The target is a bacterial type II toxin-antitoxin system mRNA interferase toxin of the RelE/StbE family.

Target sequence: MWQVLFTEKSEQEIKSSIKKGDISEDDMRVISIWIKQVKKHGPESLGQNSNWNDHALDRQWSGHRASNYSFNGRIIYRVDGKKIIVKVVRITPDHDYS

Starting nanobody, numbered sequentially along the chain: EVQLVESGGGLVQPGGSLRLSCAASGFTSDIADIAWFRQAPGKEREGVSGINPLFGLTYYADSVKGRFTISSDNAKNTVYLQMNSLRPEDTAVYYCARGDEYVLGLLPPESAEYWGKGTLVTVSS

Every structure here is a computed model, and every binding outcome is read from those models and how well their interfaces rate; nothing is measured.

The first design takes the starting nanobody as the baseline and makes three edits: T28->M in CDR1, and F55->L and G56->N in CDR2. If they are made together, binding to the target is likely to be much poorer. In the baseline, the binder's F55 lies against the target's I14, I18, M28 and I31, a largely hydrophobic patch. T28 only grazes the target's Q3, and G56 only grazes K15. The model finds no reliable placement for the edited binder, so its new contacts can't be read. Leucine is smaller than phenylalanine and lacks its aromatic ring, so it may fill the patch less well, but the three edits aren't separated. The baseline stays.

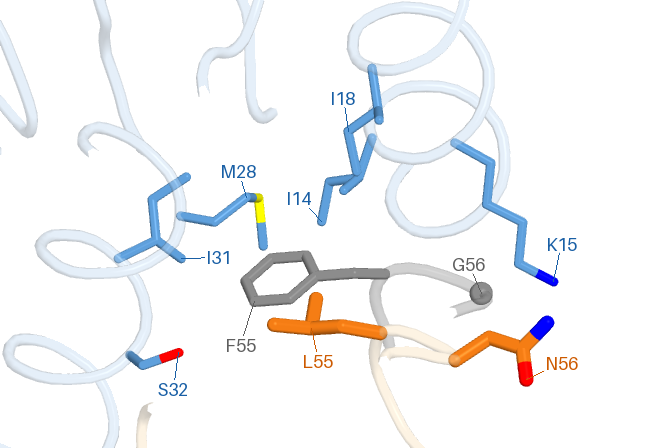
Close-up of F55->L and G56->N, with the old side chains gray, the new ones orange and the target's I14, K15, I18, M28, I31 and S32 blue. These views use one predicted model apiece and draw its polar contacts as dashes; only those that persist from model to model count as bonds in the text.

The next design is built from the same baseline with two CDR3 edits, D100->S and Y102->F. Toward the target, it is predicted to be the stronger binder. The binder's D100 had a salt bridge with the target's K40, and S100 makes no steady contact in its place. Y102 had touched the target's S32 and I35; F102 keeps only I35. Elsewhere, the binder's L57 now reaches the target's M28. Losing the hydroxyl may suit the hydrophobic contact with I35, though the pair of edits shares the credit. This design becomes the baseline.

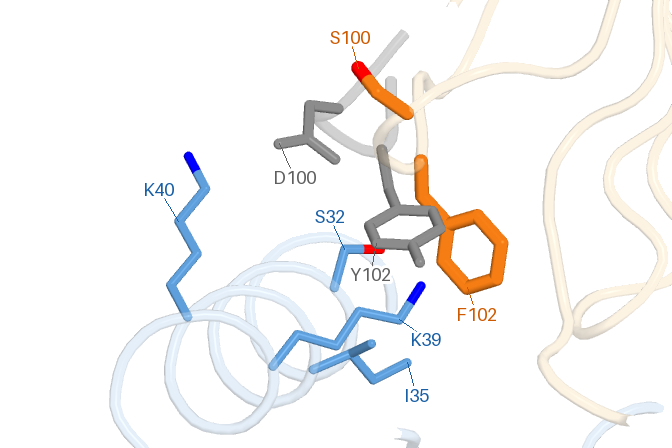
Close-up of Y102->F and D100->S beside the target's S32, I35, K39 and K40.

D30->K in CDR1 and S100->E in CDR3 come next. Against the baseline, the pair likely loses on binding. The binder's D30 had a salt bridge with the target's K39, and K30 has no steady contact. E100 picks up a salt bridge with that same K39, where S100 had nothing steady. The binder's I31 also gains the target's I35, and F102 gains S32, while T28 lets go of Q3. A lysine at 30 puts positive charge where the partner was also positive, which may cost more than E100 returns. The baseline is unchanged.

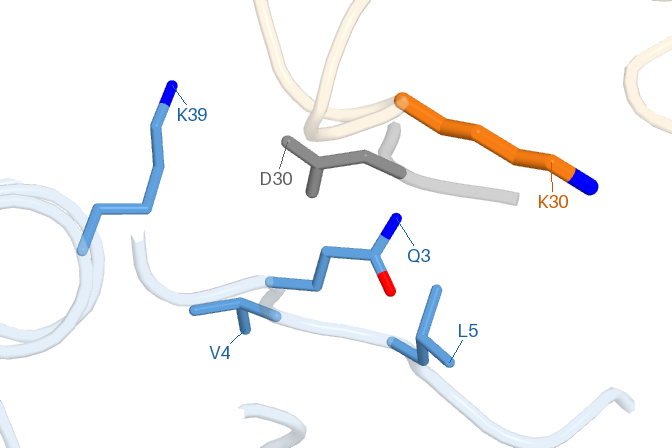
Close-up of D30->K, with the target's Q3, V4, L5 and K39 drawn.

The following design combines I31->L in CDR1 with S100->E and P108->S in CDR3. If these are made, binding to the target is likely to be much poorer. The binder's I31 sat on the target's F6, whereas L31 lies against E11. E100 again forms a salt bridge with K39, and position 108 has no steady contact before or after. The binder's F102 also loses the target's I35. Trading a hydrophobic neighbor for a charged one may be part of the cost, since leucine has no charge to offer E11. The baseline holds.

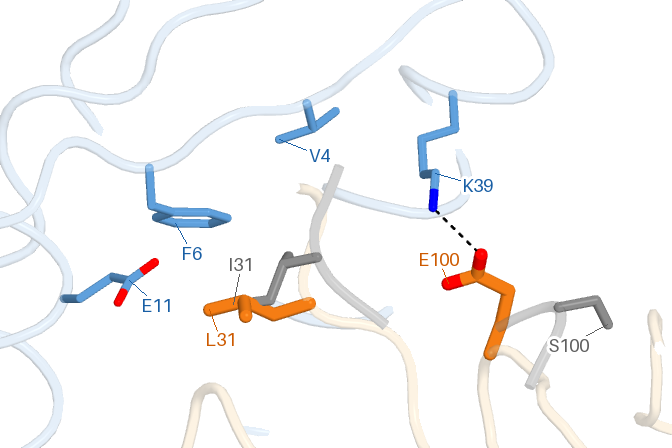
Close-up of I31->L and S100->E near the target's V4, F6, E11 and K39.

Now D30->W in CDR1, F55->L in CDR2 and L104->M in CDR3 are built together from the baseline. Toward the target, this design is predicted to be much the weaker binder. The baseline has D30 in its salt bridge with the target's K39, F55 on I14, I18, M28 and I31, and L104 against M28 and R29. The modelled position of the variant is too uncertain to say what replaces any of these. Tryptophan can't supply the negative charge that D30 offered K39, which may contribute, but no single edit can be blamed. The baseline stays.

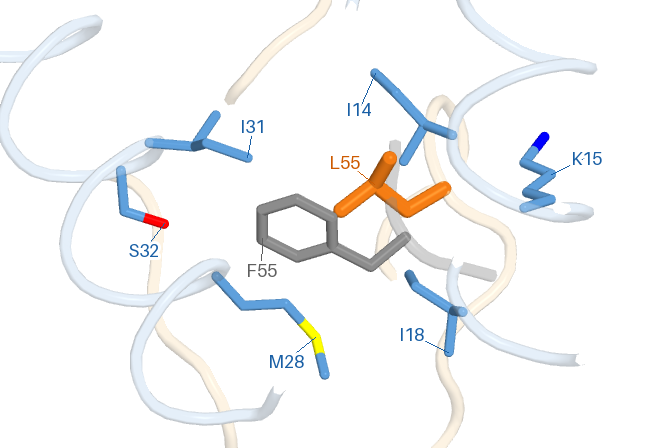
Close-up of F55->L, laid onto the earlier design's pose, with the target's I14, K15, I18, M28, I31 and S32.

S29->M in CDR1 is then joined by L104->G and E113->D in CDR3. Against the baseline, this combination likely wins on binding. On paper it gives up a lot: L104 had covered the target's M28 and R29, and G104 only brushes E25. M29 loses a slight touch on L5, and position 113 has no steady contact either way. The binder's T28 leaves Q3, L57 leaves M28, and E101 loses its salt bridge with K36. In return, I31 gains K39 and the backbone of S100 hydrogen-bonds to K36. D30 now sits near the target's E11, a like charge. These contacts don't clearly explain the gain. The design becomes the baseline.

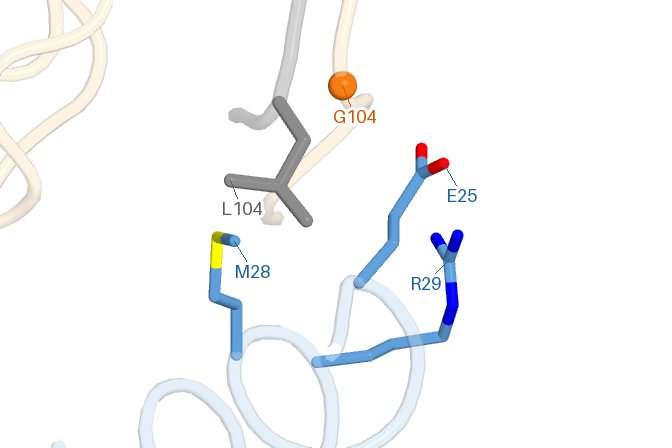
Close-up of L104->G by the target's E25, M28 and R29.

Two edits away from the contact surface follow: N52->V in CDR2 and P108->S in CDR3. If they are made, binding to the target is likely to be much poorer. Neither binder residue has a steady target contact before the change, and neither gains one after it. The contacts therefore offer no explanation, and nothing here separates one edit from the other. The baseline is kept.

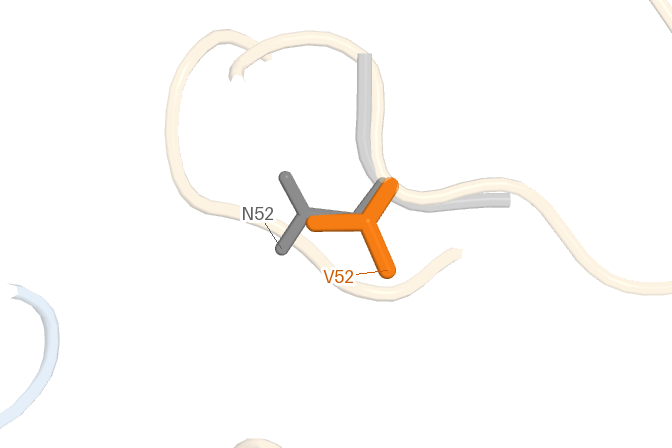
Close-up of N52->V, where no target residue lies close enough to be drawn.

The next design is built from the baseline with F55->L in CDR2 and S100->W in CDR3. Toward the target, it is predicted to be much the weaker binder. F55 still covers the target's I14, I18, M28 and I31, and the backbone of S100 hydrogen-bonds to K36. With both edits, the model no longer places the binder dependably, so the fate of these contacts is unknown. Tryptophan is far bulkier than serine and may crowd a spot where a small residue fits, while leucine gives up the aromatic ring at 55. The baseline remains.

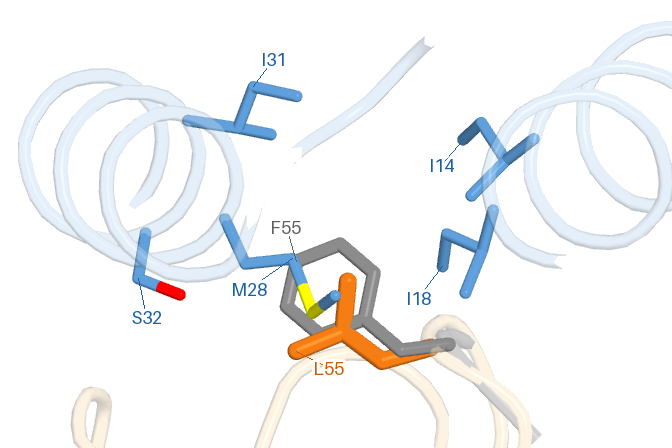
Close-up of F55->L, laid onto the earlier design's pose, facing the target's I14, I18, M28, I31 and S32.

P53->S and L54->D change neighboring positions in CDR2. Against the baseline, the pair likely loses on binding by a wide margin. The backbone of P53 had a hydrogen bond to the target's K15, and L54 lay against F6, E11 and I14. No trustworthy arrangement emerges for the new side chains. Aspartate would bring a negative charge to hydrophobic F6 and I14, with the like-charged E11 beside them, and this plausibly hurts. P53->S may add to the loss. The baseline stays in place.

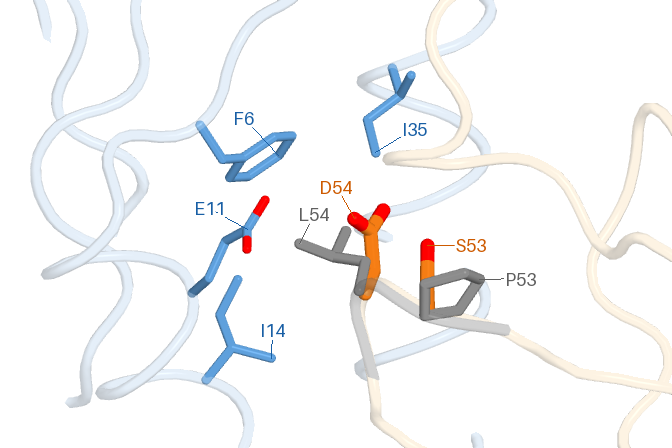
Close-up of L54->D and P53->S, laid onto the earlier design's pose, with the target's F6, E11, I14 and I35.

F55->S and L57->F, both in CDR2, are tried next. If they are made, binding to the target is likely to be much poorer. F55 provides the broad contact with the target's I14, I18, M28 and I31, while L57 only skims M28. The computed complex is again too unsure to show where S55 and F57 go. Serine is small and polar, so it probably can't cover that hydrophobic patch, and the larger ring at 57 evidently doesn't make up for it in this pairing. The baseline is unchanged.

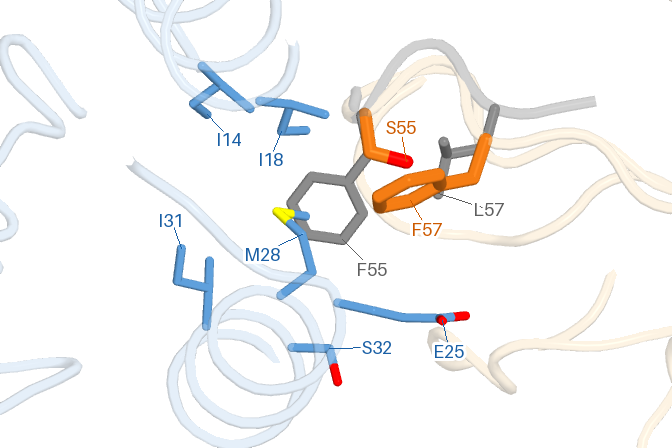
Close-up of F55->S and L57->F, with the target's I14, I18, E25, M28, I31 and S32.

The next design carries two glutamates, D30->E in CDR1 and G56->E in CDR2, on the baseline. Toward the target, it is predicted to be the weaker binder. E30 stays close to the target's E11, as D30 did, so the like charges still face each other. E56 gains what G56 lacked, a salt bridge with K15, but the backbone hydrogen bond from P53 to that same lysine disappears. The binder's F102 also gains S32. The new bridge may partly replace an existing K15 contact rather than add to it. The baseline holds.

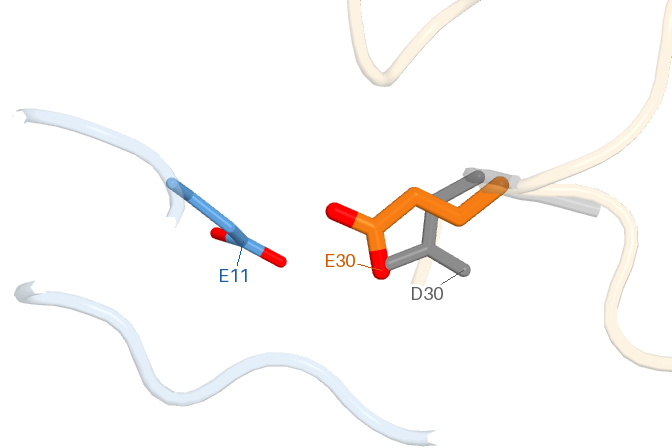
Close-up of D30->E beside the target's E11.

S100->P and G104->Y both fall in CDR3. Against the baseline, they likely lose on binding. P100 has no steady contact, so the backbone hydrogen bond from position 100 to the target's K36 is gone. Y104 rests on E25, which G104 only brushed, and the binder's E101 regains a salt bridge with K36. Losing the backbone bond may outweigh these gains, though the bulk added at 104 could matter too. The baseline stays.

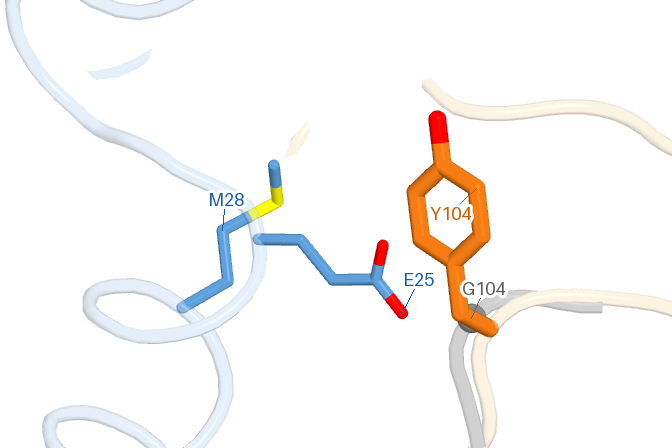
Close-up of G104->Y near the target's E25 and M28.

L54->F in CDR2 is paired with V103->I in CDR3. If these are made, binding to the target is likely to be much poorer. F54 keeps the target's F6 and I14 and exchanges E11 for I35, which looks reasonable taken alone. V103 had slight touches on E25 and R29; I103 keeps only the one on R29. Around them, the binder's I31 loses F6 and P53 loses its backbone hydrogen bond to K15, though D30 also moves away from the like-charged E11. The larger ring may displace its neighbors. The baseline is kept.

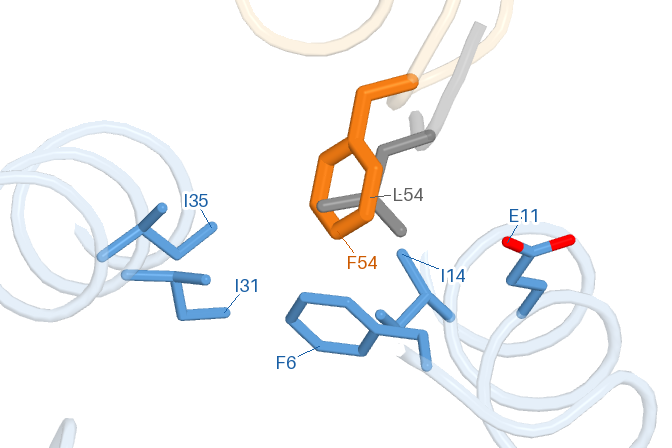
Close-up of L54->F among the target's F6, E11, I14, I31 and I35.

I31->L in CDR1 and L54->Y in CDR2 are now built into the baseline. Toward the target, this design is predicted to be much the weaker binder. I31 had contacted the target's F6 and K39, and L54 had contacted F6, E11 and I14, so both edits meet at F6. The prediction doesn't fix the new side chains well enough to describe them. Tyrosine is larger than leucine and carries a polar hydroxyl, which may sit poorly beside F6 and I14. The baseline remains.

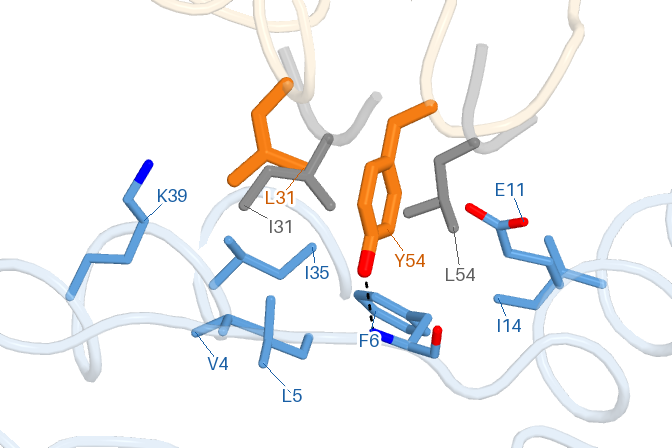
Close-up of L54->Y and I31->L, with the target's V4, L5, F6, E11, I14, I35 and K39.

L54->F returns, this time with G104->A in CDR3. Against the baseline, the pair likely loses on binding. F54 again touches the target's F6, I14 and I35 instead of F6, E11 and I14. A104 rests on E25, where G104 only brushed it. The binder's I31 once more loses F6. As before, the bigger side chain at 54 may gain I35 at its neighbor's expense, but G104->A isn't cleared of blame. The baseline is unchanged.

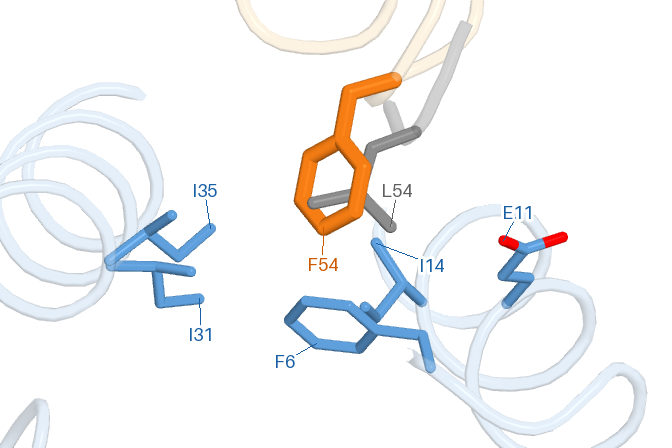
Close-up of L54->F, paired here with G104->A, by the target's F6, E11, I14, I31 and I35.

Three edits follow: L57->W in CDR2, with F102->D and G104->A in CDR3. If they are made, binding to the target is likely to be much poorer. L57 and G104 make only slight contact, with the target's M28 and E25 respectively, but F102 lies against M28 and R29. No dependable pose shows what the new residues do. Aspartate could attract the positive R29, yet it gives up the hydrophobic surface facing M28, which may be the larger loss. The other two edits could also contribute. The baseline stays.

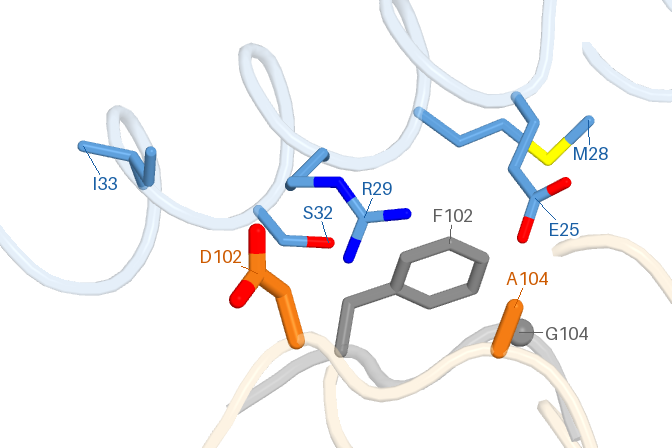
Close-up of F102->D and G104->A, laid onto the earlier design's pose, with the target's E25, M28, R29, S32 and I33.

The last design is built from the baseline with D30->K and I31->L, side by side in CDR1. Toward the target, it is predicted to be the stronger binder. D30 had sat near the like-charged E11; K30 rests on E11 and forms a salt bridge with it. I31 had touched the target's F6 and K39, whereas L31 covers V4 and F6. Turning a repulsive pairing into an attractive one is a likely reason, with L31's hydrophobic contacts perhaps helping. This design becomes the baseline and ends as the best overall, predicted to bind far better than the starting nanobody.

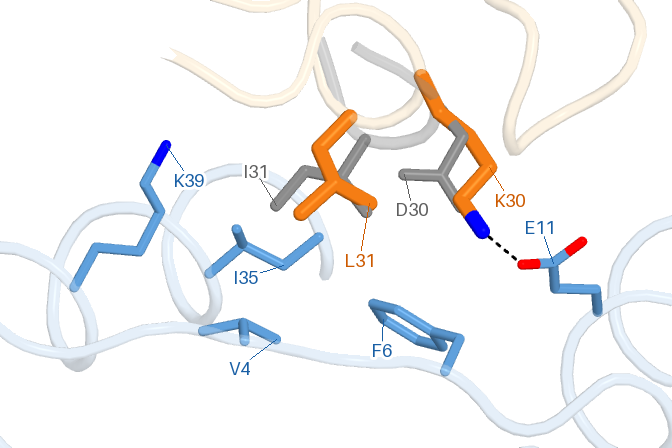
Close-up of I31->L and D30->K beside the target's V4, F6, E11, I35 and K39.

Final sequence: EVQLVESGGGLVQPGGSLRLSCAASGFTMKLADIAWFRQAPGKEREGVSGINPLFGLTYYADSVKGRFTISSDNAKNTVYLQMNSLRPEDTAVYYCARGSEFVGGLLPPESADYWGKGTLVTVSS

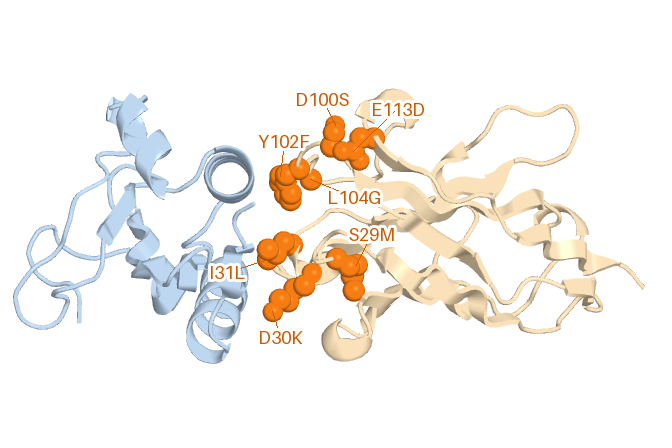
The whole final complex, with the target pale blue, the binder pale orange and the side chains that differ from the start shown as orange spheres.

The predictions favor a binder that covers this target's hydrophobic surface and matches the charges around it. F55 is the broadest contact, on the target's I14, I18, M28 and I31. Leucine and serine there always come with predicted losses, though always alongside other edits, so a large aromatic side chain is the safer choice. L54 meets F6 and I14; aspartate, tyrosine and phenylalanine all fare worse in their combinations, which favors a medium-sized hydrophobic residue. L57 adds M28, and neither phenylalanine nor tryptophan helps there in the mixtures tried.

In CDR1, the right charge at position 30 depends on which target residue it faces. Lysine is favored once the position lies near E11, but not when D30 is already paired with K39. Leucine at 31 is favored beside K30, where it reaches V4 and F6; without K30, both combinations containing it lose.

In CDR3, F102 suits M28 and R29 better than aspartate appears to. Serine at 100 offers a backbone hydrogen bond to K36, and designs with glutamate, tryptophan or proline there all do worse. Glycine at 104 arrives with a gain, while alanine and tyrosine come with losses, so added bulk there is a risk, though not an isolated one. New salt bridges are no guarantee either: those from E100 to K39 and from E56 to K15 both appear in weaker designs. Finally, positions without target contact aren't automatically free to change, as N52->V with P108->S shows.